Q: The target is an integrase DNA-binding domain-containing protein from Alteromonadales.

Target sequence: MGLTSSQLQKLLNKIHDKPFELSDRDSLGVRVSAKGKVAWQYRFRINKKSDRVTLGYYPDITIADARLKVPLLRGSVRQIMAEN

Starting nanobody sequence: EVQLVESGGGVVQPGGSLRLSCAASGFDPNIGTMYWYRQAAGIERELIASIVLGVLLDYVDSVKGRFTISRDNSENTMYLQMNSLRAEDTGLYYCAKEAPSEEDTGDDLDDLPIVWGQGTLVTVSS

Here is the predicted structure of the unmutated complex.
Amino acid sequence: MGLTSSQLQKLLNKIHDKPFELSDRDSLGVRVSAKGKVAWQYRFRINKKSDRVTLGYYPDITIADARLKVPLLRGSVRQIMAEN
Amino acid sequence: EVQLVESGGGVVQPGGSLRLSCAASGFDPNIGTMYWYRQAAGIERELIASIVLGVLLDYVDSVKGRFTISRDNSENTMYLQMNSLRAEDTGLYYCAKEAPSEEDTGDDLDDLPIVWGQGTLVTVSS
């Protein structure tokens, strides 16, 4: 369940018809460019407005590294909502 | 409109310190992704740090332990405290903001819609 290094390696630096996204888990995913750059994304919602942010790029940020950031990001979204 | 203004650059001796400021307007700095970058002459811009949803993700290895990011939310200002400066830290320092995510960024890996400040020059000379 979720993304694997094998999946991302096969996409990295390959030409694709158009950009696309793949989901991991817990609102984490990747956006893959037409040239095969792999950007980590975290999707969230604040006050019924959906949004997304870029965390960095695979392989500089590994799957494990990206997943470790999710609890911190989730906490930050909750704090932003509480303060607003 | 998103605007970013860097300040605090200057000339300092090796081992010295500088504190850079990034004054933000037109957005909530705790929402989205902000960056610090630097660029030495003849080299591509180097990402120094990413701040995502107000969370510092990490520093590039070459500045870890020497550079620290802090915020003043009442002033919408992000700071970069640079200690133990070295000659290789010389360059133009930028803060940057990823464009709002509801805008179509298309292929954000190739042509990221980033708003840049004008930069502030840091010179470390012996």

A: Every structure and binding outcome here is a computed prediction, not a measurement.

Q: With each chain numbered sequentially, binder G106 in CDR3 grazes target P19 and R31, while L109 rests on target S33 and A39. Is G106Q/L109E predicted to outperform the parent sequence at binding?

A: No, they perform alike, so the parent stays. E109 trades the leucine's packing for a backbone hydrogen bond to target R31, and Q106 makes only glancing contact. The loss and gain may cancel.

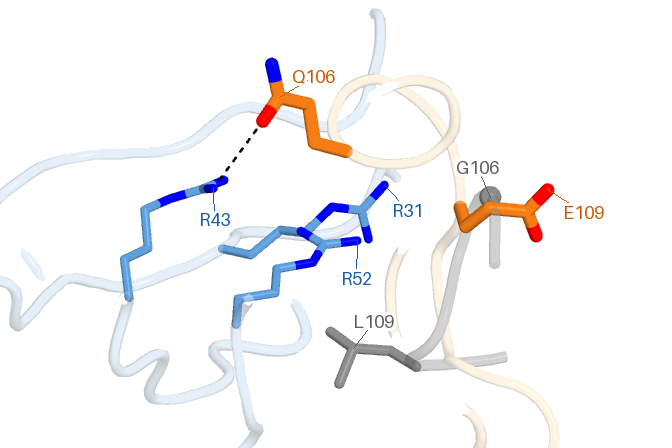
L109E/G106Q near target R31, R43 and R52, with the old binder overlaid on the new pose, old side chains gray, new ones orange and target residues blue. Here and below, any dashes link polar atoms that lie close in one sampled model; the text follows the consensus of the predictions, so the two can differ.

Q: Binder S101 hydrogen-bonds to target D51 and the R52 backbone and packs against R52. Binder D107 brushes target P19 and R31. Tell me whether S101T/D107S leaves predicted binding better or worse.

A: Neither; it looks about equal. T101 keeps the packing without the hydrogen bonds, suggesting that those bonds add little. S107 stays peripheral.

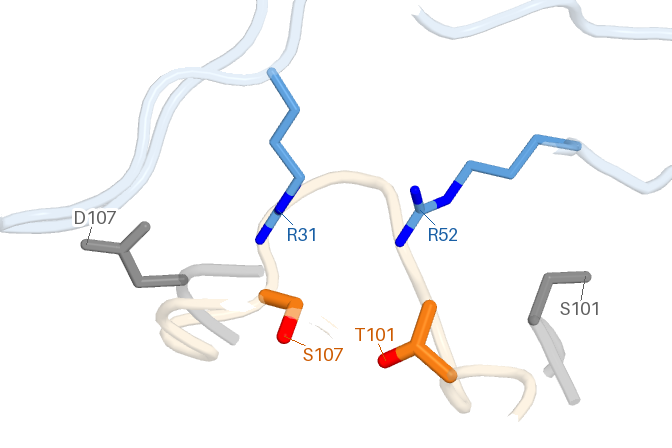
S101T/D107S near target R31 and R52, with the old binder overlaid on the new pose.

Q: In CDR2, V52 sits against target V53, L55 and L73. Would changing it along with two CDR3 positions, in V52N/D107E/L109I, be a predicted gain or loss?

A: A loss. No reliable binding arrangement emerges. A polar amide plausibly suits that hydrophobic patch poorly, though the other substitutions may contribute.

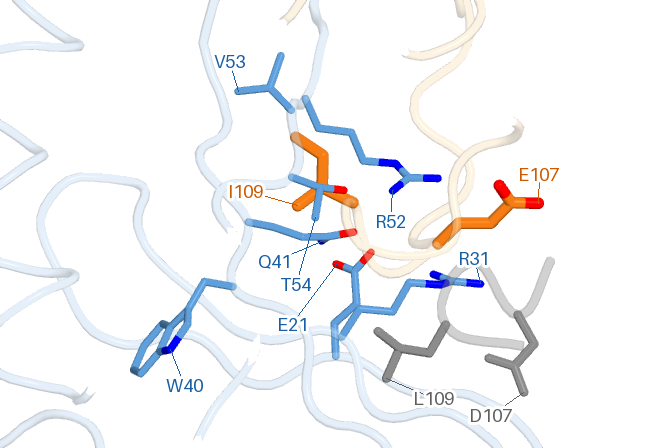
L109I/D107E overlaid on the earlier pose, near target residues including E21, R31 and R52.

Q: CDR1 residues N30 and I31 both lean on target I80, while binder L112 has no steady partner. Is N30M/I31N/L112Y expected to outperform the parent sequence?

A: No, it underperforms, and its placement on the target is uncertain. Asparagine at 31 may forfeit a hydrophobic contact, but its effect cannot be separated from the others.

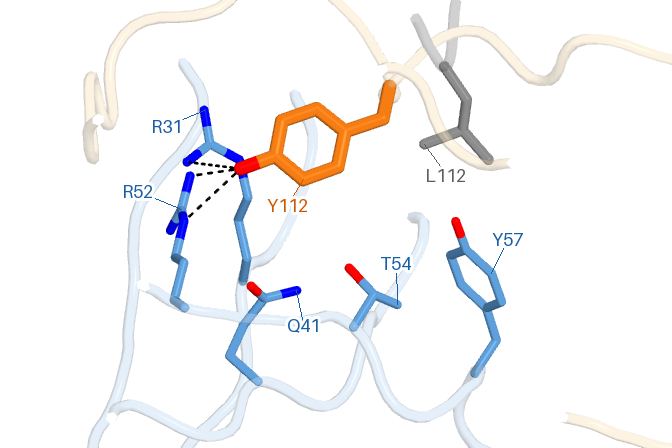
L112Y with target R31, Q41, R52, T54 and Y57.

Q: N30G/P100G/D107L removes one binder side chain from target I80, replaces a proline with no steady contact and alters peripheral D107. Is modelled binding better or worse?

A: Neither. G30 only skims target I80, G100 remains unengaged, and L107 grazes target R31. The N30 side chain appears dispensable.

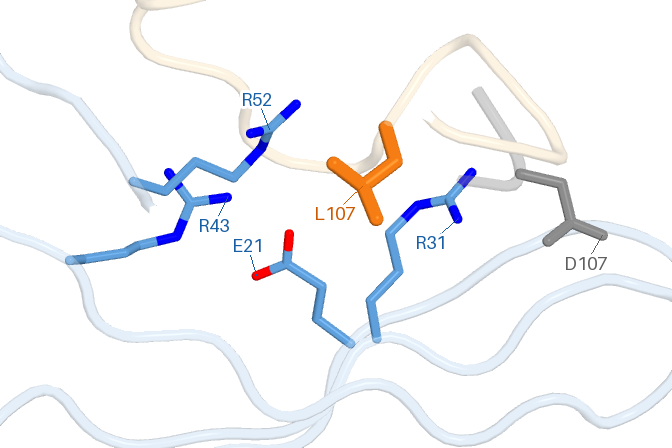
D107L near target E21, R31, R43 and R52, with the old binder overlaid on the new pose.

Q: Would S101F/D107T/D108T be a predicted gain or loss? It replaces the serine bonded to target D51 and R52, plus two lightly touching aspartates.

A: Neither one. F101 lies against target R31 and R52, T107 makes a backbone hydrogen bond to target R31, and binder D110 gains a hydrogen bond to target S33. These may offset the serine's lost bonds.

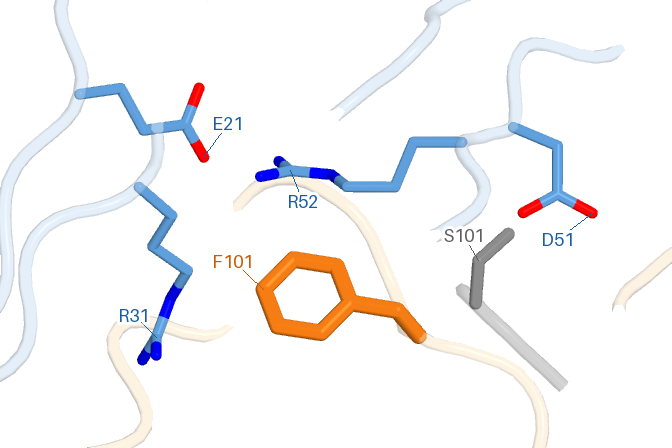
S101F with target E21, R31, D51 and R52.

Q: Binder L53 nestles among target Y42, F44, V53 and L73, its backbone bonding to target S76. V52L/L53V/G106A changes it, its hydrophobic neighbor and a peripheral glycine. Does this mutant outperform the parent sequence in the predictions?

A: No, they perform alike, but the binder docks differently. Its L52 meets target F44 and I80, its V53 meets target I80, and A106 has no steady partner. Hydrophobic side chains may have several ways to cover this patch. The parent is still the starting sequence.

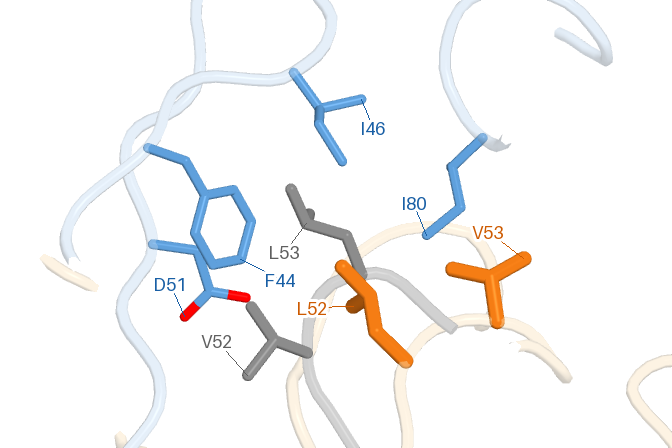
V52L/L53V near target F44, I46, D51 and I80, with the old binder overlaid on the new pose.

Q: Binder V55 contacts target L72 and L73, E98 hydrogen-bonds to the backbone and side chain of target T54, and S101 bonds to target D51 and R52. Tell me whether V55Y/E98I/S101Y leaves predicted binding better or worse.

A: Worse, with no dependable model of the complex. Isoleucine cannot make the glutamate's hydrogen bonds, and the tyrosines may crowd the interface.

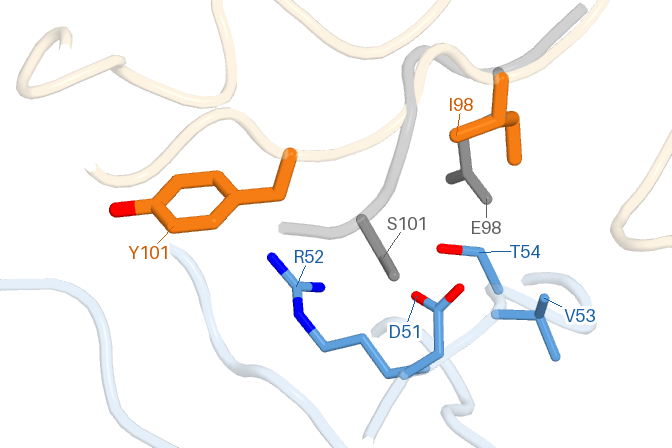
S101Y/E98I overlaid on the earlier pose, near target D51, R52, V53 and T54.

Q: In CDR1, T33 hydrogen-bonds to the backbone of target T54. Would T33A/S101E, which also replaces the serine beside target D51 and R52, be a gain or a loss?

A: A large predicted gain, and this mutant becomes the parent sequence. The binder shifts, with A33 and E98 packing against target V53. E101 forms a salt bridge with target R43 and keeps contact with D51 and R52, despite the nearby negative charges of target E21 and D51. Binder Y35 now hydrogen-bonds to the target T54 backbone, and the A99 backbone to target R52. A smaller residue at 33 may let the loops settle while the salt bridge anchors them, but neither substitution is tested alone.

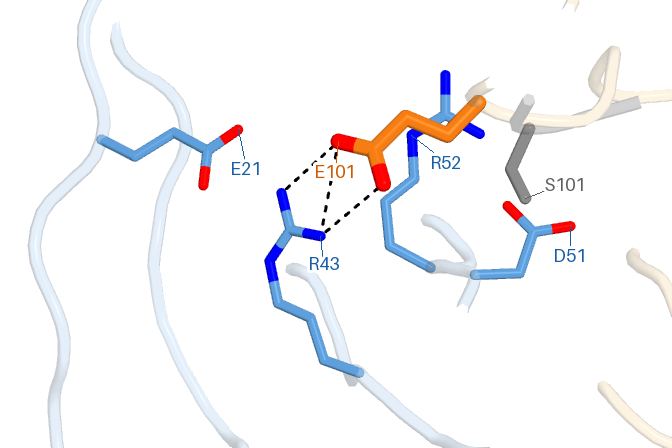
S101E with target E21, R43, D51 and R52.

Q: Binder G32 just reaches target V53, and L53 occupies the hydrophobic patch. Is G32R/L53H predicted to outperform the new parent sequence?

A: No, it underperforms by a wide margin. R32 forms a salt bridge with target D51, but H53 packs only against target I80, and binder V52 loses its hold on target V53. The new charge pair probably cannot repay the lost hydrophobic burial.

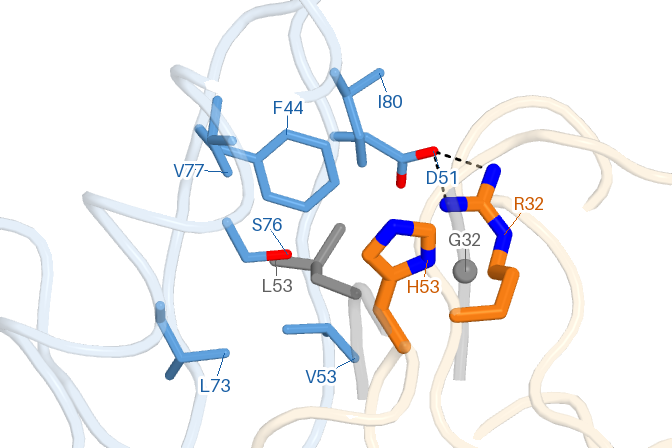
L53H/G32R with target residues including F44, D51, V53, L73 and I80.

Q: L53I/P100Y changes that same leucine and a proline now grazing target D51 and R52. Is expected binding better or worse?

A: Far worse, and the binder finds no convincing position. Isoleucine is hydrophobic but branches closer to the backbone, so shape may matter here. The bulky tyrosine could also be responsible.

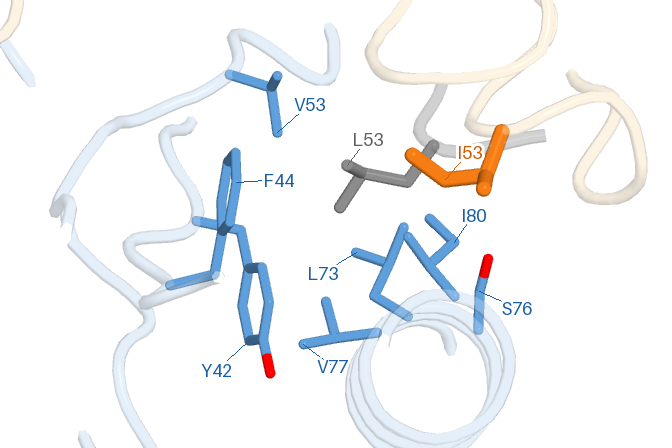
L53I overlaid on the earlier pose, near target residues including Y42, F44, V53 and L73.

Q: Binder V52 now packs against target V53 and L73, while N30 and P100 touch the target only lightly. Would N30P/V52T/P100S be a predicted gain or loss?

A: A large loss. T52 only skims the patch, P30 has no steady contact, and S100 stays marginal. Threonine swaps one of valine's methyl groups for a hydroxyl, which is probably costly to bury. Proline may also distort CDR1.

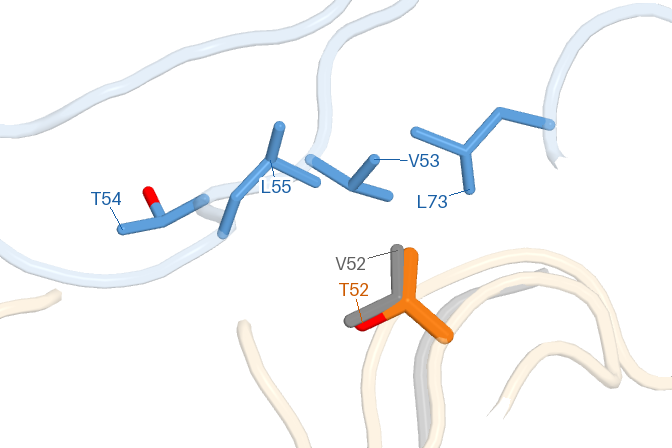
V52T with target V53, T54, L55 and L73.

Q: Y35W/L53Y/P100G replaces the tyrosine bonded to target T54, the leucine in the patch and the marginal proline. Is it predicted to outperform the parent sequence?

A: No, it falls far short, and there is no trustworthy complex to inspect. Larger rings at 35 and 53 may not fit, and glycine may loosen CDR3.

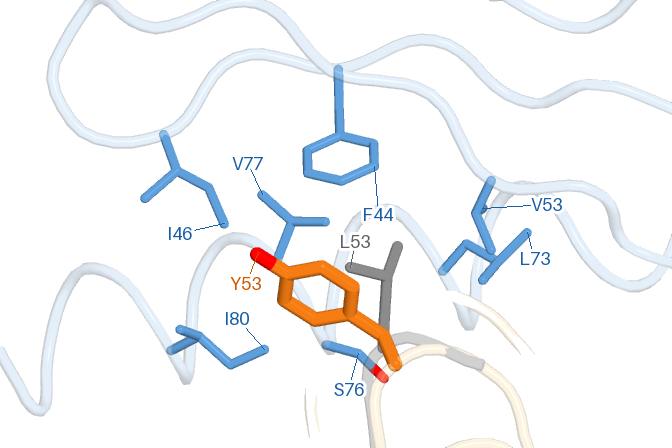
L53Y with target residues including F44, I46, V53 and L73.

Q: Binder S50 brushes target L55, D108 brushes target K18 and P19, and P113 brushes target R52. Tell me whether S50G/D108E/P113A leaves predicted binding better or worse.

A: Better, and all three carry forward. G50 and E108 have no steady contacts, and A113 stays marginal. Elsewhere, binder Y35 packs against target T54, Y37 hydrogen-bonds to target Y57, and the L56 backbone bonds to target K69, although V52 loses its packing on target L73. The benefit seems indirect, perhaps through how the loops sit.

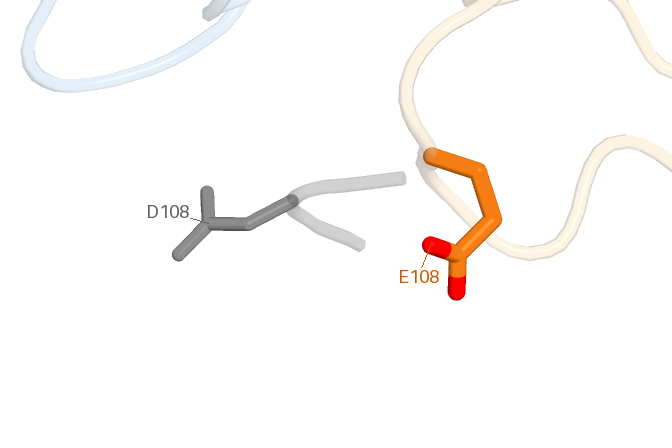
D108E, with the old binder overlaid on the new pose and no target residue close enough to draw.

Q: Binder L57 rests on target L55, P100 still grazes target D51 and R52, and E108 is unengaged. Would L57I/P100S/E108D be a modelled gain or loss?

A: Neither one. I57 loses the contact, S100 stays marginal, and the D108 backbone bonds to target R31. Binder I31 gains target F44 and I46, and V55 gains target S76, while A33 and Y35 lose their hold on target V53 and T54. It looks like an even trade.

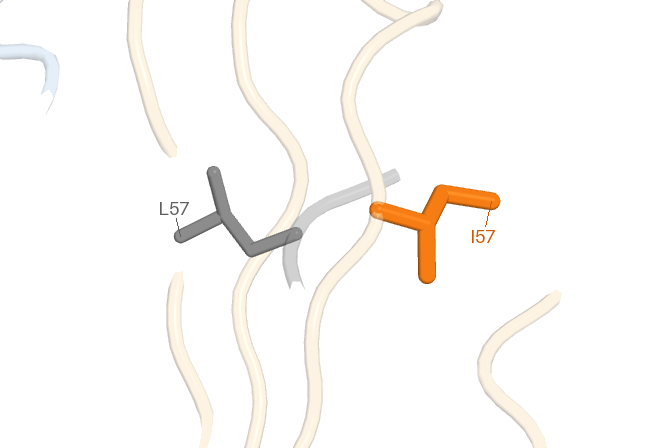
L57I, with the old binder overlaid on the new pose and no target residue within drawing range.

Q: Binder D58 forms a salt bridge with target K69, near target D65. E98 pairs with target R52 besides gripping V53 and T54, and D110 skims target S33 and K37. Is D58G/E98Y/D110Q expected to outperform the parent sequence?

A: No, it underperforms badly. The binder shifts, all three new residues make only faint contact, and binder Y37 and L56 lose their hydrogen bonds. Removing three negative charges near basic target residues probably hurts, as may losing the bonds to target T54.

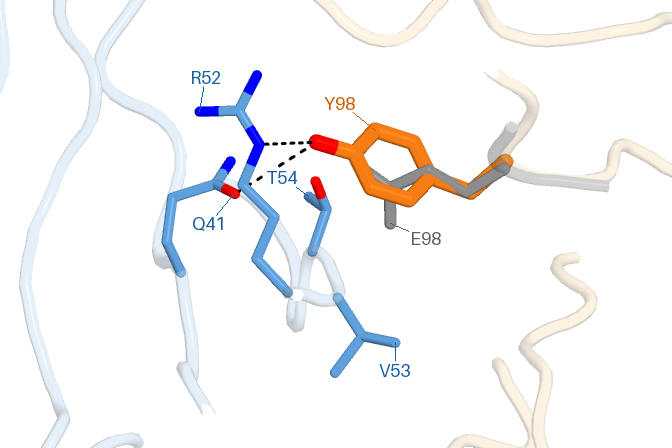
E98Y with target Q41, R52, V53 and T54.

Q: P100S/E108D changes only the lightly touching proline and the unengaged glutamate. Is predicted binding better or worse?

A: Neither; it looks about equal. S100 grazes target D51 and R52, D108 grazes target R31, and binder E101 adds packing against target D51. Both positions seem tolerant of these modest changes.

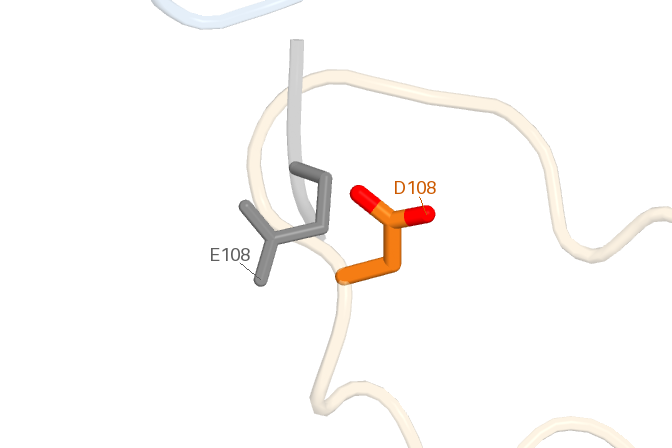
E108D, with no target residue close enough to draw.

Q: Binder L57 contacts target L55, E108 has no steady partner, and the L109 backbone bonds to target S33. Would L57A/E108Y/L109Q be a predicted gain or loss?

A: A loss. A57 has no steady contact, and Y108 and Q109 merely brush target R31. Binder I31 and V55 gain contacts while A33 and Y35 lose them. That exchange also accompanies the neutral L57I/P100S/E108D, so the cost may lie in the much smaller side chain at 57 or in the CDR3 changes.

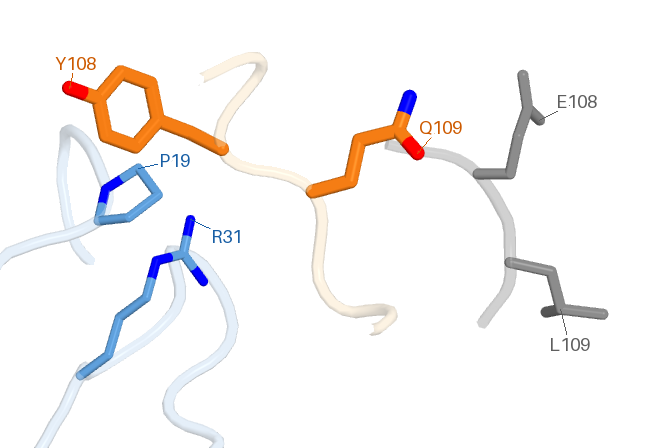
L109Q/E108Y near target P19 and R31, with the old binder overlaid on the new pose.

Q: Binder G50 has no steady contact, L57 lies on target L55, and P100 skims target D51 and R52. Is G50S/L57I/P100S predicted to outperform the parent sequence?

A: Yes, it outperforms and becomes the parent. Neither S50 nor I57 steadily touches the target, and S100 stays marginal. Binder L53 extends to target V77 and I31 to target F44 and I46, while A33 and Y35 lose contacts. Fuller coverage of the hydrophobic patch may help, but L57I/P100S/E108D rearranges similarly without a gain, so the contacts do not fully explain it.

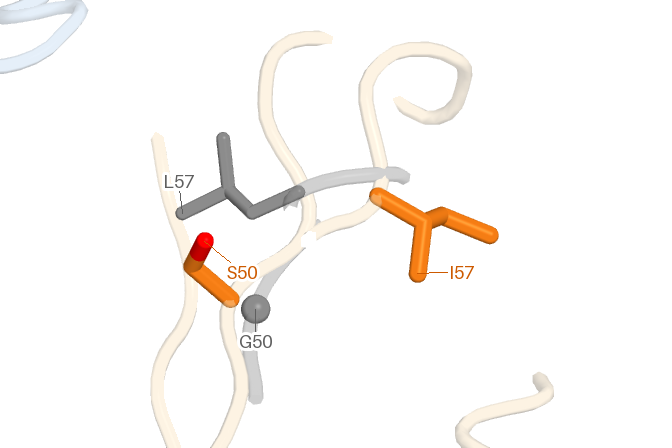
L57I/G50S, with the old binder overlaid on the new pose and no target residue near enough to show.

Q: Which design is best overall?

A: That last mutant, which has a confidently modelled interface and is predicted to bind far better than the start. It carries T33A/L57I/P100S/S101E/D108E/P113A, with position 50 back at serine.

Final sequence: EVQLVESGGGVVQPGGSLRLSCAASGFDPNIGAMYWYRQAAGIERELIASIVLGVLIDYVDSVKGRFTISRDNSENTMYLQMNSLRAEDTGLYYCAKEASEEEDTGDELDDLAIVWGQGTLVTVSS

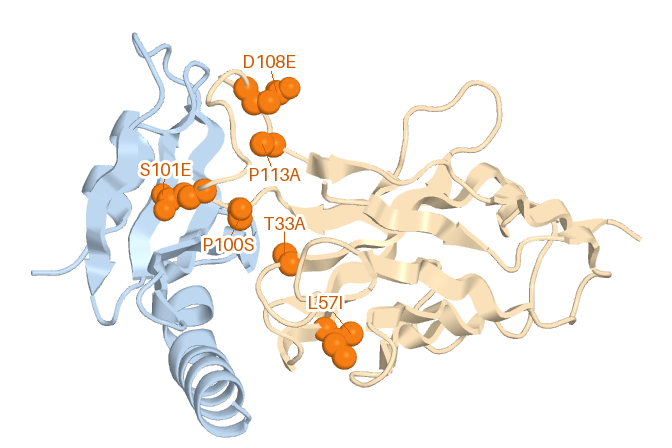
The whole final complex, with the target pale blue, the binder pale orange and side chains that differ from the start as orange spheres.

Q: What does this target want from a binder?

A: The predictions favor aliphatic side chains over its hydrophobic patch. Binder L53 is central, against target Y42, F44, V53, L73 and V77, with binder I31, V52, V55 and L56 around it.

They also favor an acidic CDR3. E98 hydrogen-bonds to target T54, while binder E101, E102, D104 and D111 pair with target R43, K49, R52 and K37, respectively. The largest gain comes from glutamate at 101 together with a small alanine at 33. Binder positions 106 to 108 accept several side chains.

The predictions disfavor mutants with polar residues at binder positions 31 or 52, rings at 53, or a replacement for E98. Even isoleucine at 53 warrants caution. Each of these comes with other substitutions, so the individual blame is inferred.